Designing an antibody against a sponge major vault protein

How can an antibody grip a surface where acidic, basic and neutral polar side chains lie among a few hydrophobic ones? Covering polar groups strips away their water, a cost that new interactions must repay. The site posing this problem spans helices and loops of a major vault protein shoulder domain-containing protein from Amphimedon queenslandica. All structures and outcomes here are computed, and none has been tested experimentally.

Target: MLGPDFISDHITVETSDHARLKIAVSMNNEFRIERGNPESEAMLFSVPDFIGFACREVASKVRGKVASIPFEQFHKHSADIITAAVFGKNADGEVNKEVIFTANNLVITNIDIQSIEPIDHHMRDSLSKSVQMAIEISTK

Starting antibody Fv: VH: QVQLQQSAAELARPGASVKMSCKASGYSFTFDDMHWIKQRPGQGLEWIGYIDPSKGKTEYNQKFRDKTTLTADKSSSTAYMQLSSLTSEDSAVYYCARMDIVELILDYWGQGTLVTVSA VL: QAVVTQESALTTSPGETVTLTCRSSTGAVTKANGANWVQEKPDHLFTGLIGGISNRNPGVPARFSGSLIGDKAALTITGAQTEDEAIYFCALLFNSIFVFGGGTKLTVL

This is the structural model for those sequences.
Amino acid sequence: MLGPDFISDHITVETSDHARLKIAVSMNNEFRIERGNPESEAMLFSVPDFIGFACREVASKVRGKVASIPFEQFHKHSADIITAAVFGKNADGEVNKEVIFTANNLVITNIDIQSIEPIDHHMRDSLSKSVQMAIEISTK
Amino acid sequence: QVQLQQSAAELARPGASVKMSCKASGYSFTFDDMHWIKQRPGQGLEWIGYIDPSKGKTEYNQKFRDKTTLTADKSSSTAYMQLSSLTSEDSAVYYCARMDIVELILDYWGQGTLVTVSA
Amino acid sequence: QAVVTQESALTTSPGETVTLTCRSSTGAVTKANGANWVQEKPDHLFTGLIGGISNRNPGVPARFSGSLIGDKAALTITGAQTEDEAIYFCALLFNSIFVFGGGTKLTVL
Repeated sequence: MLGPDFISDHITVETSDHARLKIAVSMNNEFRIERGNPESEAMLFSVPDFIGFACREVASKVRGKVASIPFEQFHKHSADIITAAVFGKNADGEVNKEVIFTANNLVITNIDIQSIEPIDHHMRDSLSKSVQMAIEISTK
Repeated sequence: QVQLQQSAAELARPGASVKMSCKASGYSFTFDDMHWIKQRPGQGLEWIGYIDPSKGKTEYNQKFRDKTTLTADKSSSTAYMQLSSLTSEDSAVYYCARMDIVELILDYWGQGTLVTVSA
Repeated sequence: QAVVTQESALTTSPGETVTLTCRSSTGAVTKANGANWVQEKPDHLFTGLIGGISNRNPGVPARFSGSLIGDKAALTITGAQTEDEAIYFCALLFNSIFVFGGGTKLTVL
């Protein structure tokens, strides 16, 4: 296995009921290349910013899914919703264990939510401390 | 393929309790919520509540809060609903339905369990 | 508690387009209400068609679609077929609680 094994990013999302949130995530990743194959090994350098590319693709998937979900539902199932949005589900309805970016064979094998914070001042003021702590606990 | 297999019909006397089951297969039981719905003849559908099998968290329609207990057994992929202090108003067909928490769909329904309460 | 209202009955013909509606007593139906449409066929056979307003369950025919029309959720059947004769229930999500409508009996003649 080659390449970075850990990526961190922040994703700004808005729920279907317009709660704006900042999500800190980290991801385990690996490159899958065929050893001794120069063309396969050269793929590591075919995309100048592999980390940035992967982060943008993940953010797009997360934003798209969260936009269809009300805040209370997202709060209740945030880790599972983000994981399913990023990895997708197979034909049996199970969340896939990995996602592969075919341009460079970068594979994401896990995503962890580090924190979820409201962005808007009024949203933060209306959230009780216990609700914010529940969000933080669900991401541990 | 997702399947929800519910337990057999129940015949009970007033004041008794019954516990019915909903065995899930074809998906990860703890990933999605399990909802329960009541249908009396001629009265449409009433939402009873749900359980999140991963955390054991439940939510109840207030009408059913003192009537029902929802539980789940992760090892057998089975959700349970217990009805207590039965009356004739509890005679109905009871359904389990999976909620896909990502798409927000009550997508797969069990075949129903008939409960008949008679003296 | 919110009340969810549907037409009690609608009649259509094979090949026609029919729209069923779902109204909330609390105001306009929005994406946050995650409208679900469930089909009941004889012998208590329930199939989830749509949730989240417009997300179709895999395996449900493409003639079924969900949308918001004005202040209501809508189920549209484009090119109705005789096997679509059924009772259709709408369910709206209010926070974590579903409320079902009374159901619409669709007749296809």

Numbering is sequential along each chain. Each trial modifies the reference, meaning the best design so far, and is compared with it.

Trial 1. The starting antibody has no reliable placement on the target, so heavy-chain I101, in CDR-H3, has no known partner. What does I101F do?

Prediction: The effect is negative. The placement stays uncertain, leaving no contacts to explain the result.

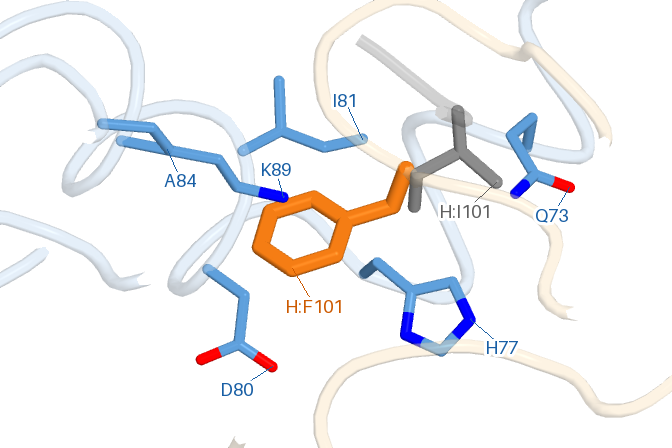
Heavy-chain I101F near target H77, D80 and I81, with the old side chain gray, the new one orange and target residues blue. Only one of the repeated predictions is pictured each time, with dashes for its possible hydrogen bonds; a bond that most other predictions lack is treated as absent in the text.

Trial 2. Heavy-chain F31 (CDR-H1) and K57 (CDR-H2) and light-chain L93 (CDR-L3) also lack defined contacts. How does heavy-chain F31L + K57F fare with light-chain L93T?

Prediction: Binding is expected to be weaker. The antibody remains unsettled, and no single substitution can be blamed.

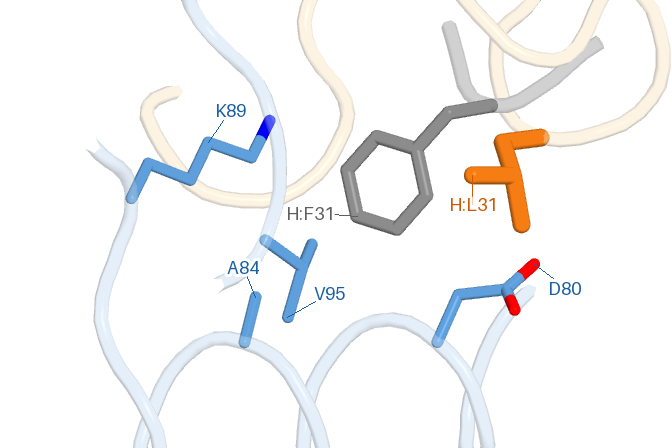
Heavy-chain F31L near target D80, A84 and K89.

Trial 3. Still without defined contacts at either position, what follows from heavy-chain F31K + I101V?

Prediction: The modelled interface improves, and this design becomes the reference. V101 rests against target H77, while K31 grazes H77 and D80. Lysine plausibly suits the acidic D80 better than phenylalanine or leucine, and the compact valine may fit more easily, but their contributions cannot be separated.

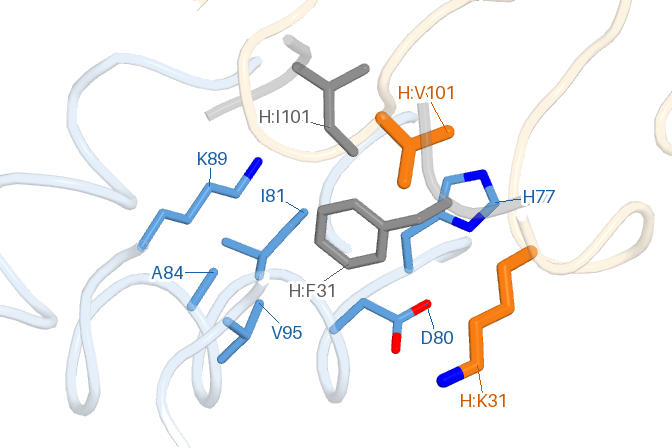
Heavy-chain F31K + I101V near target H77, D80 and I81.

Trial 4. Heavy-chain D100, in CDR-H3, forms a salt bridge with target K89. What happens with D100T?

Prediction: The substitution is highly damaging, and the antibody loses its defined placement. Threonine can hydrogen-bond but has no charge, which suggests that the ion pair anchors this loop.

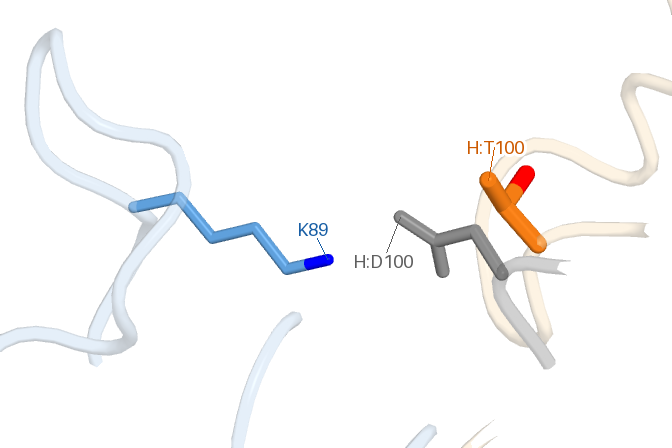
Heavy-chain D100T beside target K89.

Trial 5. Heavy-chain V102 lies against target I81 and A84 and makes a backbone hydrogen bond to K65. Light-chain A32, in CDR-L1, touches target D17. How does heavy-chain V102W with light-chain A32Q compare?

Prediction: The modelled interface deteriorates sharply, and no dependable arrangement remains. Both substitutions add bulk where small residues already meet the target, so crowding at either place is a likely cause.

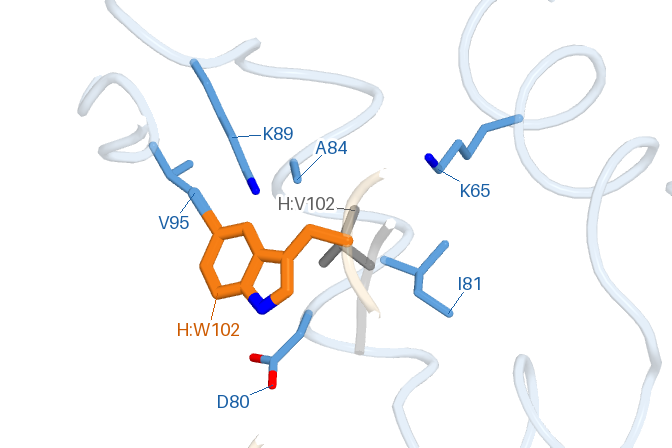
Heavy-chain V102W near target K65, I81 and A84.

Trial 6. Heavy-chain D33, in CDR-H1, makes a salt bridge with target K76. What is the effect of D33E?

Prediction: Modelled binding is much stronger, and E33 enters the reference. It keeps the bridge and also hydrogen-bonds to and presses against target H77. Its extra methylene probably provides the reach to serve both neighbors. Elsewhere, light-chain A32 gains contact with target S16, and light-chain S96 hydrogen-bonds to K76.

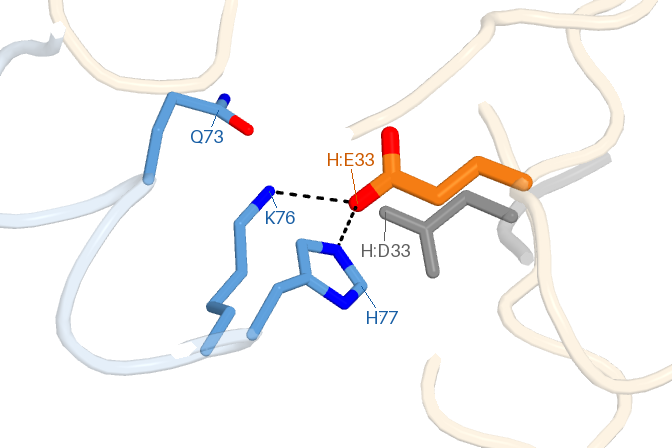
Heavy-chain D33E near target Q73, K76 and H77.

Trial 7. Heavy-chain D32 and I105 make no lasting target contact, while light-chain N95, in CDR-L3, brushes target E72 and Q73. What comes of heavy-chain D32Q + I105A with light-chain N95G?

Prediction: The combination is advantageous, and all three are carried forward. Q32 and A105 still have no steady partner, but the G95 backbone hydrogen-bonds to target Q73, and heavy-chain E103 gains a salt bridge with target K89. Glycine may let its loop approach more closely, although the heavy-chain substitutions could contribute indirectly.

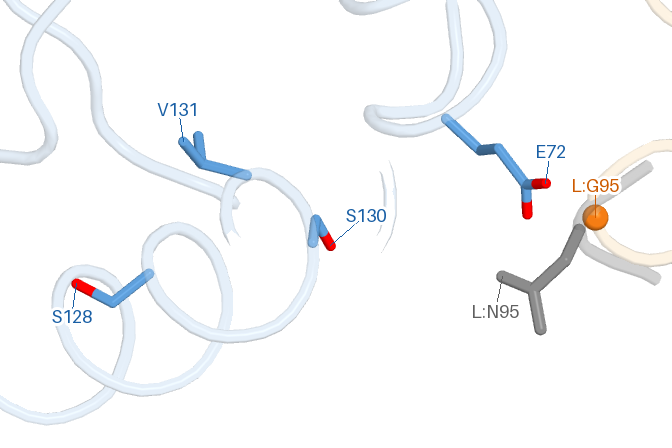
Light-chain N95G near target E72.

Trial 8. Heavy-chain K57 has no persistent target contact, and heavy-chain M99, in CDR-H3, only skims target Q73. What does K57D + M99Y do?

Prediction: The pair is tolerated without a clear gain, so the reference stands. D57 finds no partner, while Y99 leans on Q73 and hydrogen-bonds to it. The two effects could be small or could cancel.

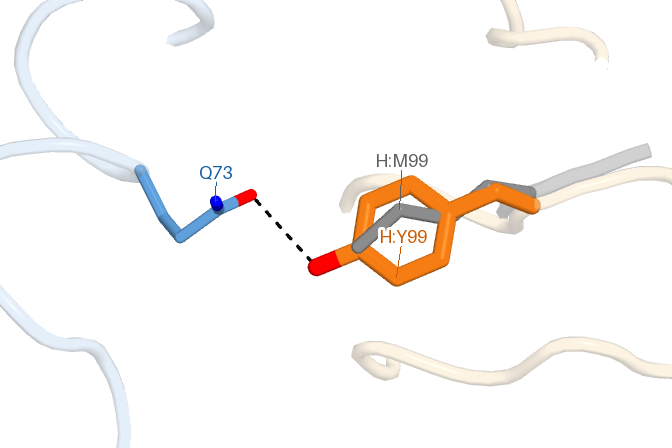
Heavy-chain M99Y beside target Q73.

Trial 9. With heavy-chain M99 again just skimming target Q73, what about M99Y alone?

Prediction: The effect is neutral, and methionine stays. Tyrosine makes the same new contacts, which perhaps only repay the cost of burying polar groups. Comparison with trial 8 suggests that the charge at heavy-chain position 57 matters little.

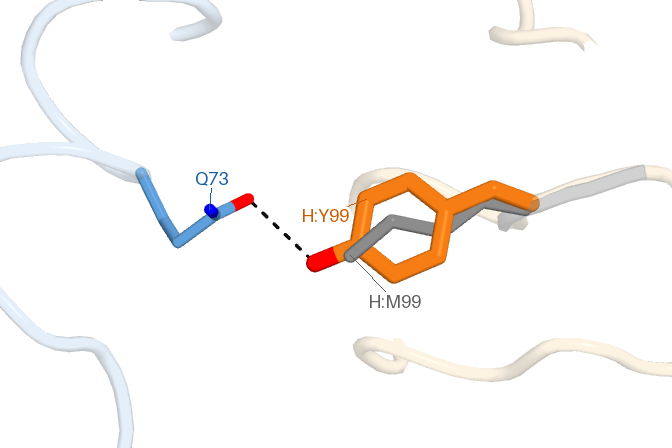
Heavy-chain M99Y, as a single substitution, beside target Q73.

Trial 10. Heavy-chain K31 now forms a salt bridge with target D80, heavy-chain E33 engages target K76 and H77, and light-chain A32 sits against target S16 and D17. How does heavy-chain K31F + E33D fare with light-chain A32S?

Prediction: Expected binding is far weaker. F31 cannot pair with the charge of D80 and hardly reaches it. D33 retains the salt bridge and hydrogen bond but loses the packing against H77, while S32 keeps alanine's contacts. New contacts from heavy-chain Y50 and K55 to target K76 do not compensate. Trial 6 implicates the shorter acid, and the lost D80 bridge probably adds to the harm.

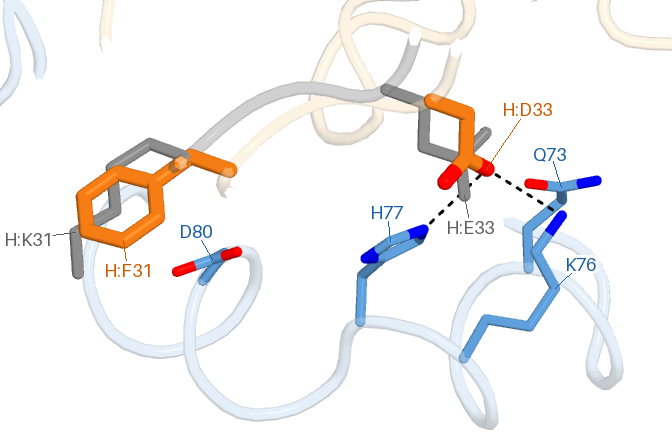
Heavy-chain K31F + E33D near target K76, H77 and D80.

Trial 11. Neither heavy-chain S54 (CDR-H2) nor light-chain G34 (CDR-L1) holds a target contact. What follows from heavy-chain S54K with light-chain G34A?

Prediction: The modelled interface is about as good as before, and neither is kept. Both new residues also lack steady partners, which probably explains the indifference.

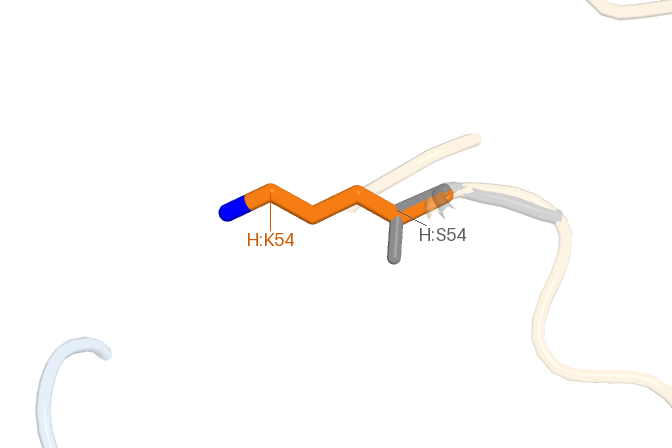
Heavy-chain S54K, with the old binder overlaid on the new pose and no target residue near enough to draw.

Trial 12. Light-chain I53, in CDR-L2, makes no sustained target contact. What does I53T do?

Prediction: Modelled binding is essentially unchanged, and isoleucine stays. Threonine does not engage the target either, so its hydroxyl presumably adds little.

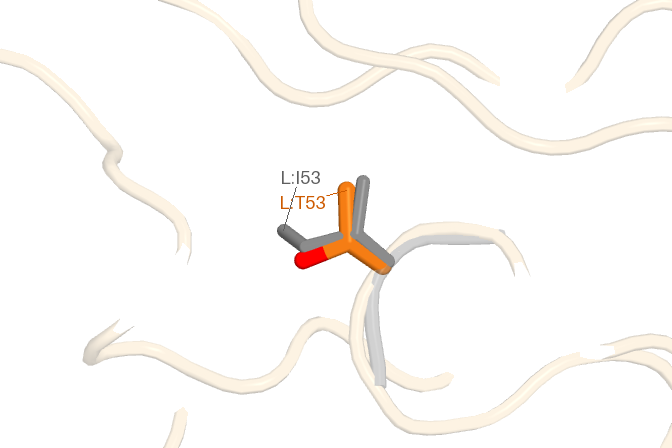
Light-chain I53T, with the old binder overlaid on the new pose and no target residue near enough to draw.

Trial 13. Heavy-chain E33 pairs with target K76 and both hydrogen-bonds to and lies against H77. What is the effect of E33T?

Prediction: It is expected to impair binding severely. Threonine loses the salt bridge and hydrogen bond, keeping only a glancing contact with H77. Together with the aspartate results, this suggests that the position needs both charge and length.

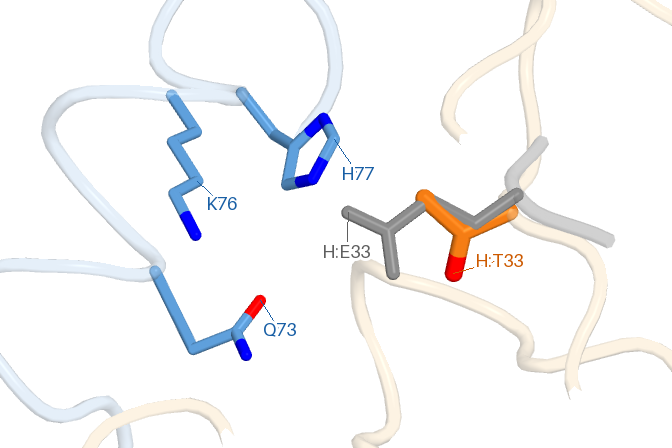
Heavy-chain E33T near target Q73, K76 and H77.

Trial 14. Light-chain A32 contacts target S16 and D17, while light-chain L93 rests on target Q73 and G95 hydrogen-bonds to it. How does light-chain A32S + L93W + G95N compare?

Prediction: The effect is strongly negative. S32 shifts to target D17 and P70, W93 merely brushes E72 and K76, and N95 grazes E72. Both of these CDR-L3 contacts with Q73 vanish, as does the hydrogen bond from light-chain S96 to E72, although the heavy-chain V101 backbone gains one to Q73. Added bulk may displace CDR-L3, but no substitution is isolated.

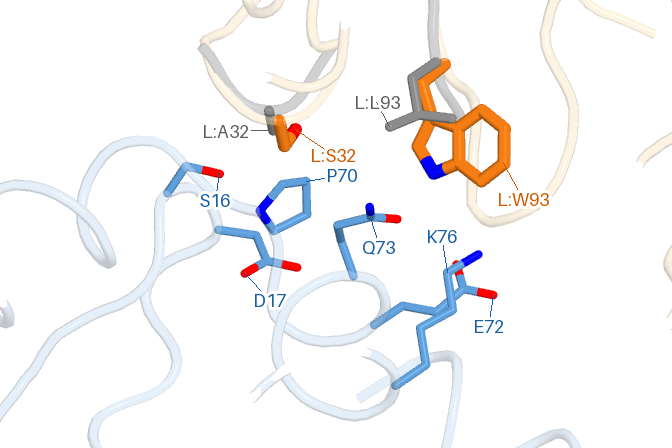
Light-chain A32S + L93W near target D17, P70, E72 and Q73.

Trial 15. Light-chain A28, in CDR-L1, has no regular target partner. What happens with A28P?

Prediction: Proline is tolerated but brings no clear benefit and is not kept. It too makes no steady contact, and the loop apparently accommodates its rigid ring.

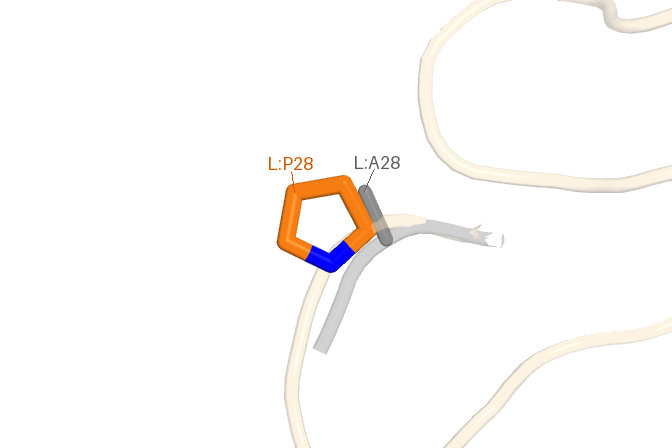
Light-chain A28P, with the old binder overlaid on the new pose and no target residue near enough to draw.

The best design comes from trial 7 and carries heavy-chain F31K + D32Q + D33E + I101V + I105A with light-chain N95G. Its interface is modelled with confidence, and its predicted binding is far stronger than that of the start.

Final design: VH: QVQLQQSAAELARPGASVKMSCKASGYSFTKQEMHWIKQRPGQGLEWIGYIDPSKGKTEYNQKFRDKTTLTADKSSSTAYMQLSSLTSEDSAVYYCARMDVVELALDYWGQGTLVTVSA VL: QAVVTQESALTTSPGETVTLTCRSSTGAVTKANGANWVQEKPDHLFTGLIGGISNRNPGVPARFSGSLIGDKAALTITGAQTEDEAIYFCALLFGSIFVFGGGTKLTVL

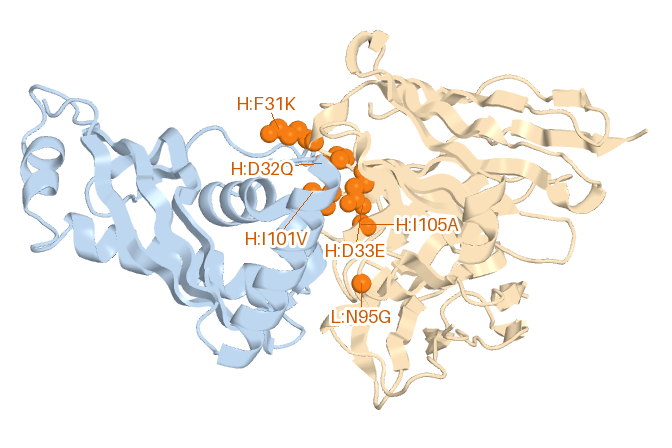
The final complex, with the target pale blue, the binder pale orange and side chains that differ from the start as orange spheres.

The predictions favor a binder that matches this target's charges with side chains of suitable reach. The clearest preferences are heavy-chain glutamate at 33, spanning target K76 and H77, and a heavy-chain acid at 100, facing target K89. Heavy-chain K31 complements target D80, and heavy-chain E103 bridges target K65 and K89, though neither is tested alone.

Around these charges, the favored design uses modest nonpolar residues: heavy-chain V101 against target H77, V102 against I81 and A84, and L104 against I69 and Q73. Light-chain A32 meets target S16 and D17, while light-chain L93, G95 and S96 engage target Q73 and E72.

The predictions argue against shortening heavy-chain E33 or neutralizing it or D100. Less directly, they discourage large aromatics at heavy-chain positions 31, 101 and 102 and light-chain position 93. Heavy-chain E59 lies near the like-charged target E72, a possible liability left untested. Substituting only residues without target contacts brings little predicted gain, and even an added hydrogen bond need not help.